The starting design was a 120-residue nanobody (VHH) modelled against a FeoA family protein from Spirochaetaceae. It lay across the target's strands and their adjoining loops, making contact through all three CDRs and part of its framework. Nothing here was made or tested in a lab, so the structures and binding effects are all predictions.

Target sequence: MCTLDRLSAGCRGVIDSLQGGNGFISRVSAIGFTPDTVVTMVSRRGRGPVLVWLRDSEVALGRGEAAKITVREVL

Starting nanobody: QVQLVESGGGLVQAGGSLRLSCAASGSTFNIYIMGWYRQAPGKQREVVATSSYDGVTPYADSVKGRFTISRDNDKNTVDLQMNNLKPEDTADYYCRAYQWVSDYDLESYWGQGTQVTVSS

Backbone model:
Amino acid sequence: MCTLDRLSAGCRGVIDSLQGGNGFISRVSAIGFTPDTVVTMVSRRGRGPVLVWLRDSEVALGRGEAAKITVREVL
Amino acid sequence: QVQLVESGGGLVQAGGSLRLSCAASGSTFNIYIMGWYRQAPGKQREVVATSSYDGVTPYADSVKGRFTISRDNDKNTVDLQMNNLKPEDTADYYCRAYQWVSDYDLESYWGQGTQVTVSS
């Protein structure tokens, strides 16, 4: 278990839980960050948001936002 | 400034292959995330494949196993090898280069596009 912002580039995770206020949870759930969804870390390099691949889309999240999403790493 | 020029589009029969190429000028490729995108008539533009500078290359499910993205940072090119083409692959294909320069500033460049038509 780790937060999404700590998932290494190229690694996959399965979304376990979301933390934060109802507005944040509603917004990221609508994008597709829902339990049991597979996410791939594409890039976490530099100072900007992390880039992940989810549901056939690339999604940028701020690092603080990604830290509110818990994933189970795929071994 | 970065300028992107796509090439390799055309008309091909279903089951055929095409190789798209995107050449960049004005900057070194290795700081950008590169991607191929497509837009069919009446549809939203969608990502087909991404190539990060860490070598991560996710694909849309509809093209997985048929398309391969590759980049050459020495030549400043990113190619999309498209095999076993289907009529559903008919679209304008666009190359994109982007990077985040801060939490809120996206540096992004698009090519003009190259048309791919797959006849049945």
């Amino acid at each position: 278990m780790c937060t999404l912002d700590r998932l290494s580039a190229g690694c996959r995770g399965v979304i376990d839980s979301l933390q934060g206020g109802n507005g944040f949870i509603s917004r990221v759930s609508a994008i597709g960050f829902t339990p049991d969804t597979v996410v791939t870390m594409v890039s976490r390099r530099g100072r900007g948001p992390v880039l992940v691949w989810l549901r056939d889309s690339e999604v940028a999240l701020g690092r603080g936002e990604a830290a509110k999403i818990t994933v189970r790493e795929v071994l | 400034q970065v300028q992107l020029v796509e090439s390799g589009g055309g008309l091909v029969q279903a089951g055929g292959s095409l190789r798209l190429s995107c050449a960049a000028s004005g900057s070194t490729f290795n700081i950008y995330i590169m991607g191929w995108y497509r837009q069919a008539p009446g549809k939203q533009r969608e990502v087909v494949a991404t190539s990060s500078y860490d070598g991560v290359t996710p694909y849309a499910d509809s093209v997985k196993g048929r398309f391969t993205i590759s980049r050459d940072n020495d030549k400043n090119t990113v190619d999309l090898q498209m095999n076993n083409l289907k009529p559903e692959d008919t679209a304008d294909y666009y190359c994109r280069a982007y990077q985040w320069v801060s939490d809120y500033d996206l540096e992004s460049y698009w090519g003009q596009g190259t048309q791919v038509t797959v006849s049945s």

Numbering is sequential along each chain, rather than by an antibody scheme. The binder's CDR2 covered target A9, G10, V42, S43 and R45, while its I33, Y98 and W100 met a nonpolar patch formed by target P49, L51 and A60. Binder Y37, T50 and Y98 hydrogen-bonded to target E58, and binder R96 formed a salt bridge with it. Binder V47 and P58 rested against target W53. Each design below was built on the baseline, meaning the best design up to that point, and compared with it.

The first design was T50N/V56S, in CDR2. T50 had hydrogen-bonded to target E58, and V56 had nestled against target A9, G10 and V42. Predicted binding was weaker. N50 kept the bond and added one to target W53, while S56 took up a bond to the target's V42 backbone as binder S52 lost its own. Giving up valine's nonpolar contact may have outweighed the new polar ones.

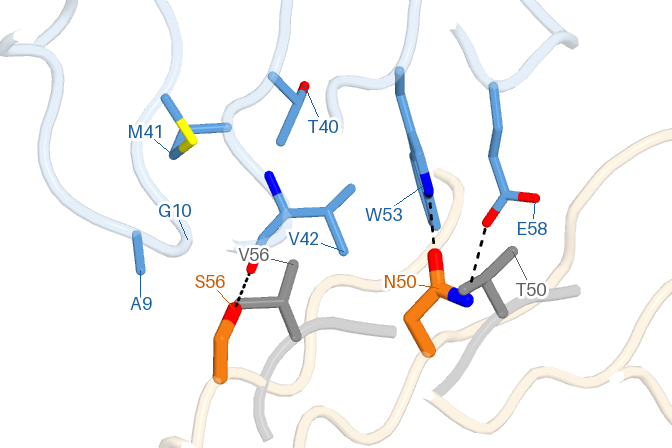
V56S and T50N near target A9, G10, V42, W53 and E58, with old side chains gray, new ones orange and target residues blue. The close-ups each come from a single predicted structure, whose polar contacts are dashed; the text goes by what most predictions agree on, which may be fewer bonds.

P58F/Y98M replaced the proline lying against target W53 and the tyrosine that touched target L51 and bonded to target E58. The result was a large predicted loss. The binder could no longer be placed reliably, leaving no contacts to show which substitution was responsible.

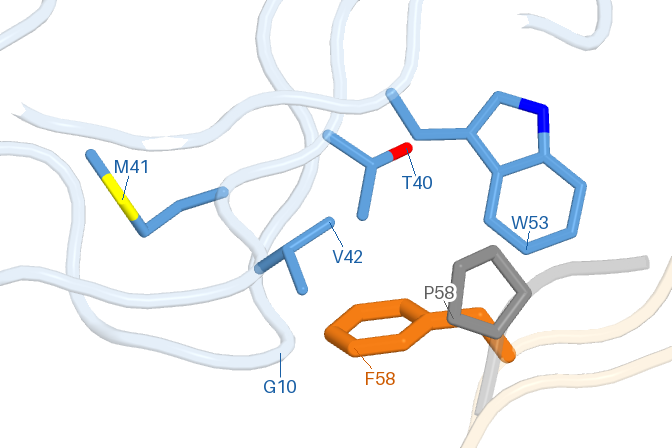
P58F beside target T40, V42 and W53.

In I33L/Y53I/D103Y, the original I33 had pressed against target L51, Y53 had bonded to target S43 and leaned on R45, and D103 had skimmed the target's R47–P49 loop. This design came out behind in the prediction. Y103 reached target G48 and G62, but L33 made only glancing contact and I53 could not hydrogen-bond to S43. Those two losses plausibly outweighed the added contact.

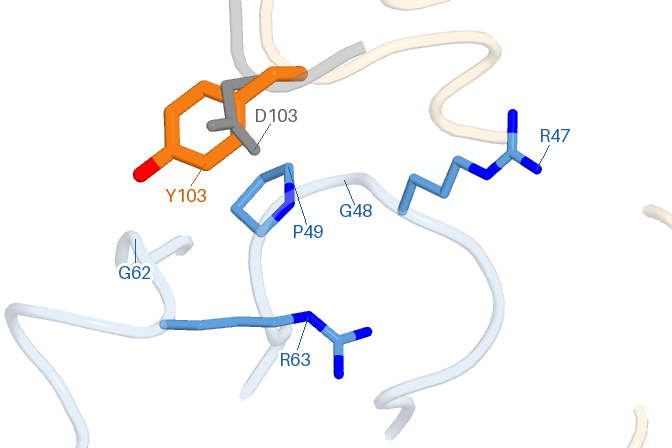
D103Y near target R47, G48, P49, G62 and R63.

Next came S52D/W100L/E107D. S52 had bonded to the backbone of target V42, W100 had covered target P49 and A60, and E107 had no consistent contact. Predicted binding was much weaker, and the model found no dependable arrangement. A charge beside nonpolar V42 and a smaller side chain at binder position 100 were both possible causes.

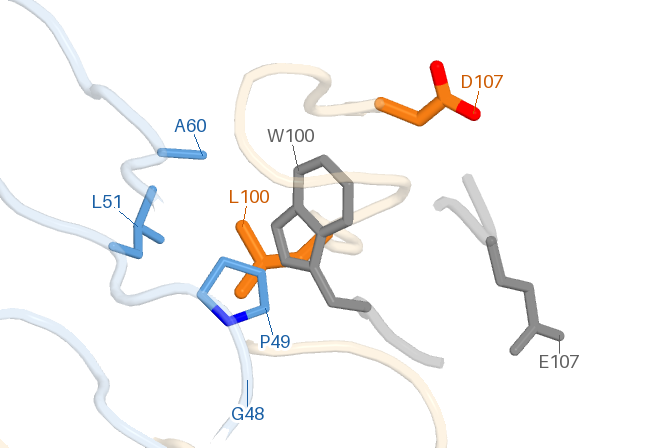
W100L and E107D, with target G48, P49, L51 and A60.

Y53I/P58Y changed the two CDR2 residues that met target S43 and R45 on one side and target W53 on the other. It fell far behind in the prediction, with no trustworthy placement. Y53I had been compatible with a defined complex earlier, which cast some suspicion on the bulky ring replacing proline, though this pair could not settle the matter.

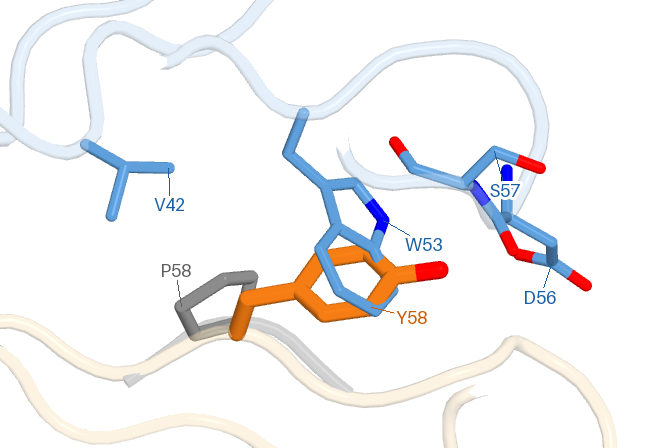
P58Y laid onto the earlier design's pose, near target V42, W53, D56 and S57.

Y53E on its own replaced the tyrosine that bonded to target S43 and lay along R45. It gave a predicted gain and became the baseline. Glutamate kept the S43 bond, and new contacts appeared between binder V47 and target E58 and between binder P58 and target V42. An acid probably suited the positive surroundings of target R45, although it made no direct salt bridge in this model.

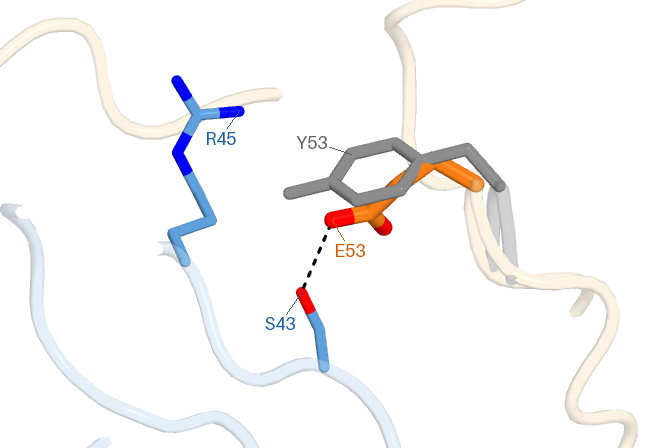
Y53E beside target S43 and R45.

R96G removed a CDR3 arginine that, in this baseline, only brushed target E58. The predicted loss was large. G96 made no lasting contact, and the bonds from binder T50 to target E58 and binder E53 to target S43 disappeared. Arginine may have mattered by offsetting E58's charge, or glycine may have loosened the base of CDR3.

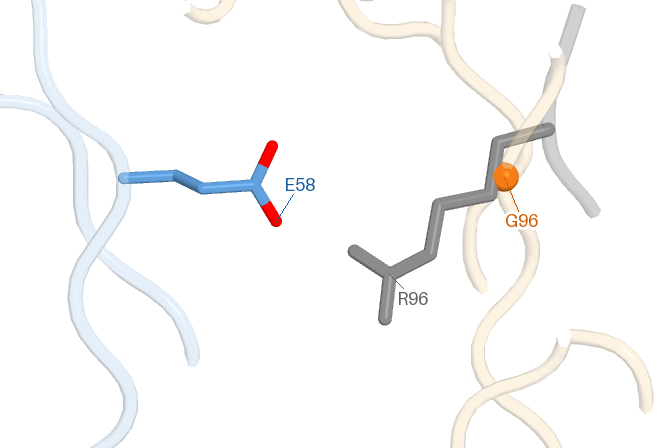
R96G and target E58.

S52Y/V56L/P58F enlarged three CDR2 residues that had all touched target V42, with S52 also bonding to its backbone. The design came out far behind in the prediction. Y52 bonded to target W53 and E58 instead, and F58 reached target T40, but binder Y37 lost hold of E58 and binder I33 left target L51. The extra bulk seemed to displace existing contacts as it created new ones.

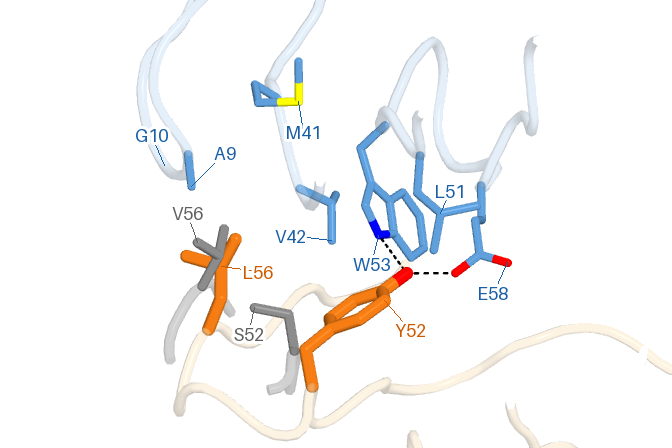
V56L and S52Y among target A9, G10, V42, L51, W53 and E58.

P58M/V101T changed the proline against target V42 and W53, along with a CDR3 valine that had no regular partner. Predicted binding was essentially unchanged, and the baseline stayed. M58 kept target W53 and exchanged V42 for T40, while T101 remained uninvolved. A flexible nonpolar chain apparently could stand in for proline here.

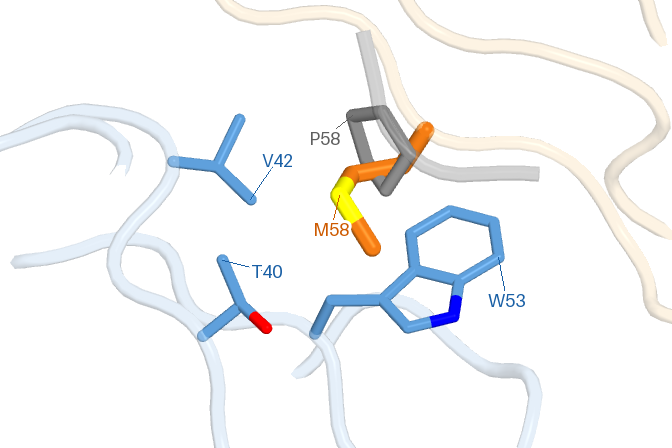
P58M against target T40, V42 and W53.

E53W/Y98G/W100S altered the binder's bond to target S43 and both CDR3 rings over the target's P49, L51 and A60. Predicted binding was far weaker, and no well-defined complex emerged. Stripping both rings from a nonpolar patch was a likely cause, though the tryptophan replacing the acid could also have contributed.

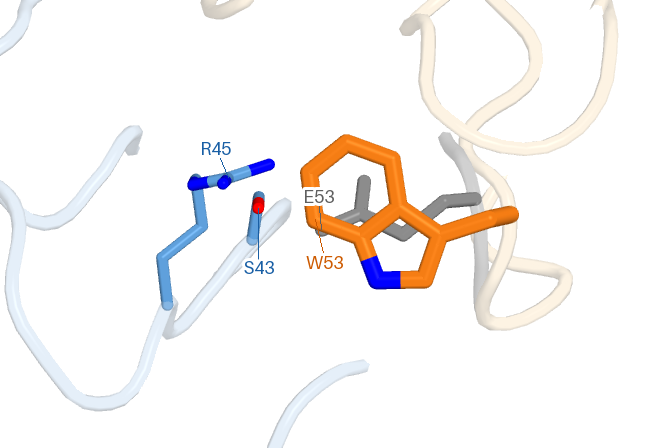
E53W laid onto the earlier design's pose, beside target S43 and R45.

I33L/Y98I changed two residues that touched target L51, the tyrosine also bonding to target E58. This brought a large predicted loss and left the binder's position uncertain. Both replacements were hydrophobic, so shape may have mattered more than greasiness around L51.

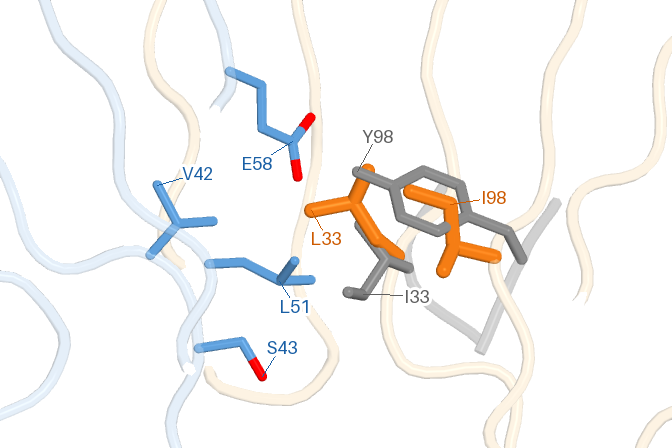
I33L and Y98I near target V42, S43, L51 and E58.

Y98T changed only that tyrosine, with its contacts to target L51 and E58. It came out about level in the prediction and was not carried forward. T98 had no persistent contact, while the binder picked up others, including its T50 against target W53. The tyrosine therefore looked dispensable when its neighbors were intact, and could not easily be blamed alone for the earlier losses.

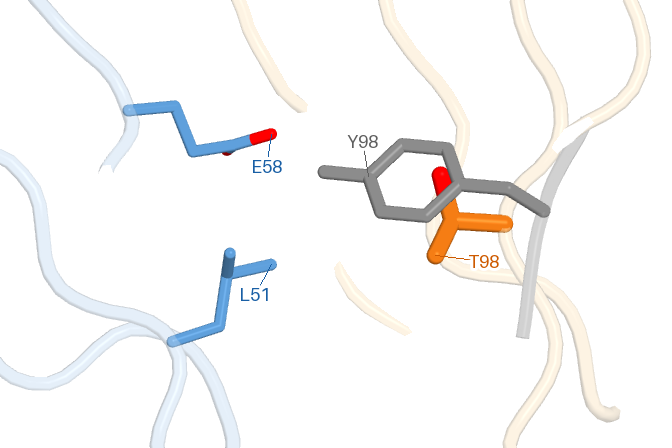
Y98T beside target L51 and E58.

V56T put a hydroxyl in place of one methyl on the valine lying against target A9, G10 and V42. Predicted binding was much weaker. T56 only grazed that patch, and binder S52 and E53 lost their bonds to the target's V42 backbone and S43. Because the two side chains are so close in size, polarity was the likely problem, consistent with the earlier design containing V56S.

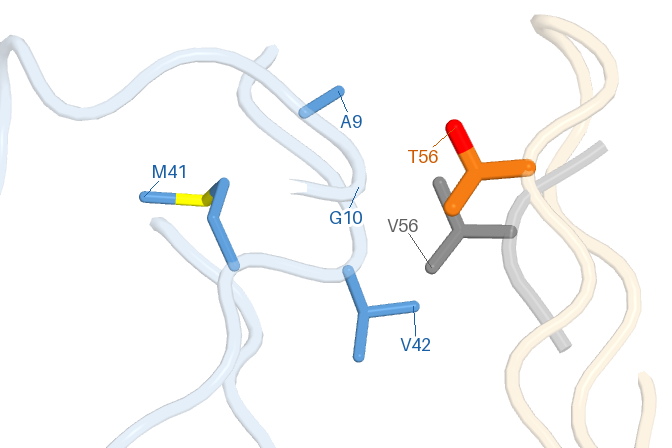
V56T near target A9, G10, M41 and V42.

W100F/S108D swapped the tryptophan over target P49 and A60 and a serine with no sustained contact. The pair came out ahead in the prediction and became the baseline. F100 kept both contacts and added target L51, and binder R96 regained its salt bridge to target E58. D108 stayed out of the interface. A better fit for the smaller ring was the natural reading, though the substitutions were not tried separately.

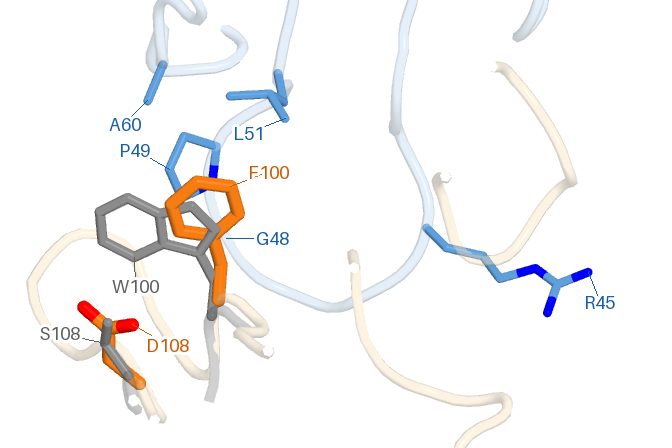
W100F and S108D, with target R45, G48, P49, L51 and A60.

In I33D/D54T/R96Y, the outgoing I33 had touched target S43 and L51, while D54 and R96 had formed salt bridges with target R45 and E58, respectively. The predicted loss was large, and the model could not settle on a binding mode. Removing two charge pairs while putting an acid beside L51 offered several explanations at once.

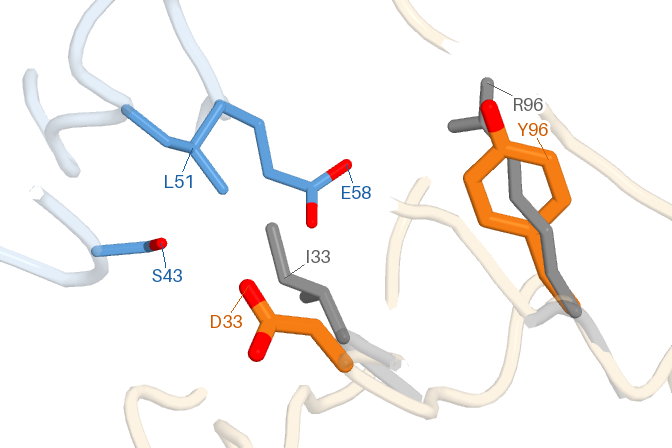
I33D and R96Y laid onto the earlier design's pose, near target S43, L51 and E58.

V56L/P58F/F100L changed the residues on three patches of the target: A9, G10 and V42; W53; and P49, L51 and A60. Predicted binding was weaker. L100 kept the same partners and F58 added target T40 and V42, but L56 lost V42. The binder's S52 backbone bond to V42 and its R96 salt bridge also went, suggesting that larger CDR2 side chains had again disturbed the fit.

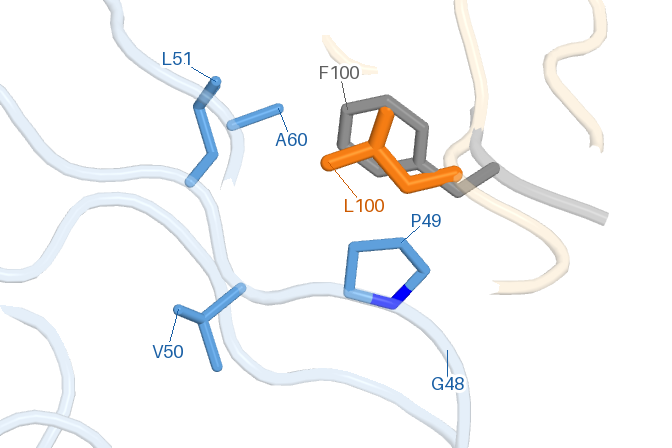
F100L near target G48, P49, V50, L51 and A60.

F100L/V101R replaced the ring over target P49, L51 and A60 and a valine that just reached target R47. It came out behind in the prediction. L100 touched the same three residues and R101 only skirted target G48 and P49, so the contacts did not explain the loss. Leucine may have covered the patch less fully, or the new charge may have been unwelcome near the target's arginines.

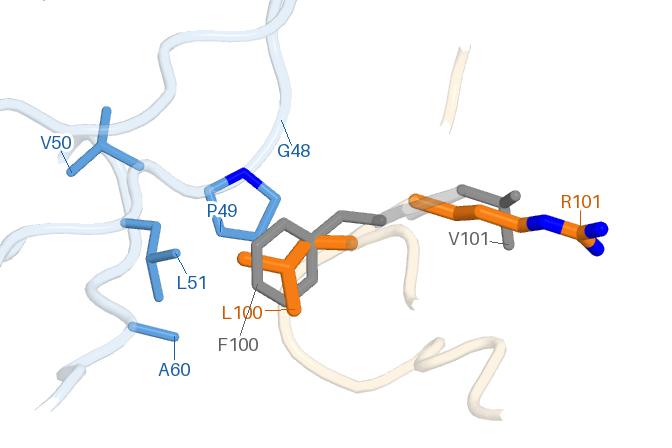
F100L and V101R near target G48, P49, L51 and A60.

F100A trimmed that same ring over target P49, L51 and A60 to a methyl. Predicted binding was far weaker. A100 retained only P49, and a new salt bridge from binder E53 to target R45 did not compensate. As a lone substitution, it was good evidence that this patch needed a large side chain.

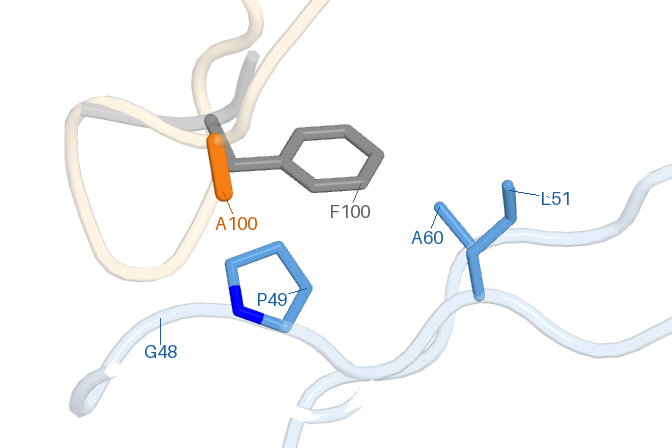
F100A beside target G48, P49, L51 and A60.

F29L/Y98F/D103E changed a CDR1 residue with no stable contact, the tyrosine on target L51 and E58, and the aspartate at the edge of the target's R47–P49 loop. This was a predicted gain, and all three were kept. F98 held L51 without the E58 bond, L29 stayed clear of the target, and E103 additionally brushed target G62 and R63. The longer acid may have benefited from nearby arginines, but no single substitution could be credited.

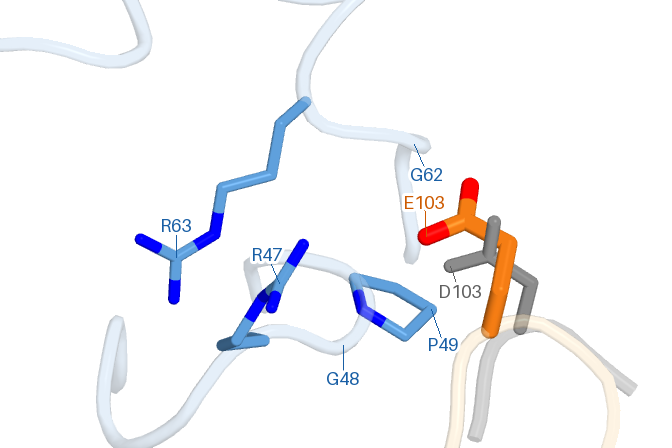
D103E near target R47, G48, P49, G62 and R63.

That design was the best overall. It carried F29L/Y53E/Y98F/W100F/D103E/S108D, had a confidently modelled interface, and came out far ahead of the starting nanobody in the prediction.

Final nanobody: QVQLVESGGGLVQAGGSLRLSCAASGSTLNIYIMGWYRQAPGKQREVVATSSEDGVTPYADSVKGRFTISRDNDKNTVDLQMNNLKPEDTADYYCRAFQFVSEYDLEDYWGQGTQVTVSS

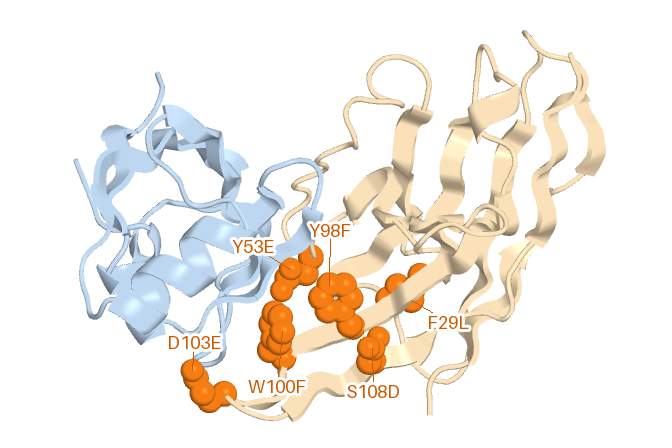
The whole final complex, with the target pale blue, the binder pale orange and side chains that differ from the start as orange spheres.

For this target, the predictions favored well-fitted nonpolar contacts bordered by complementary charges. Target P49, L51 and A60 were best served by phenylalanine at binder position 100, with I33 and F98 alongside L51, although position 98 also tolerated threonine. Target A9, G10 and V42 favored valine at binder position 56, with the small S52 bonding to the V42 backbone. Target W53 was covered by binder V47 and P58, where methionine also seemed acceptable.

Among the polar contacts, the predictions favored binder E53 and D54 facing target S43 and R45, and binder R96 facing target E58, supported by hydrogen bonds from Y37 and T50. The hydroxyl of binder Y98 was not required. The changes to avoid were a polar side chain at binder position 56, a small one at 100 and removal of R96. Less certainly, since they were only tried in combination, the predictions also argued against replacing I33 or crowding binder positions 52 and 58 with aromatic rings.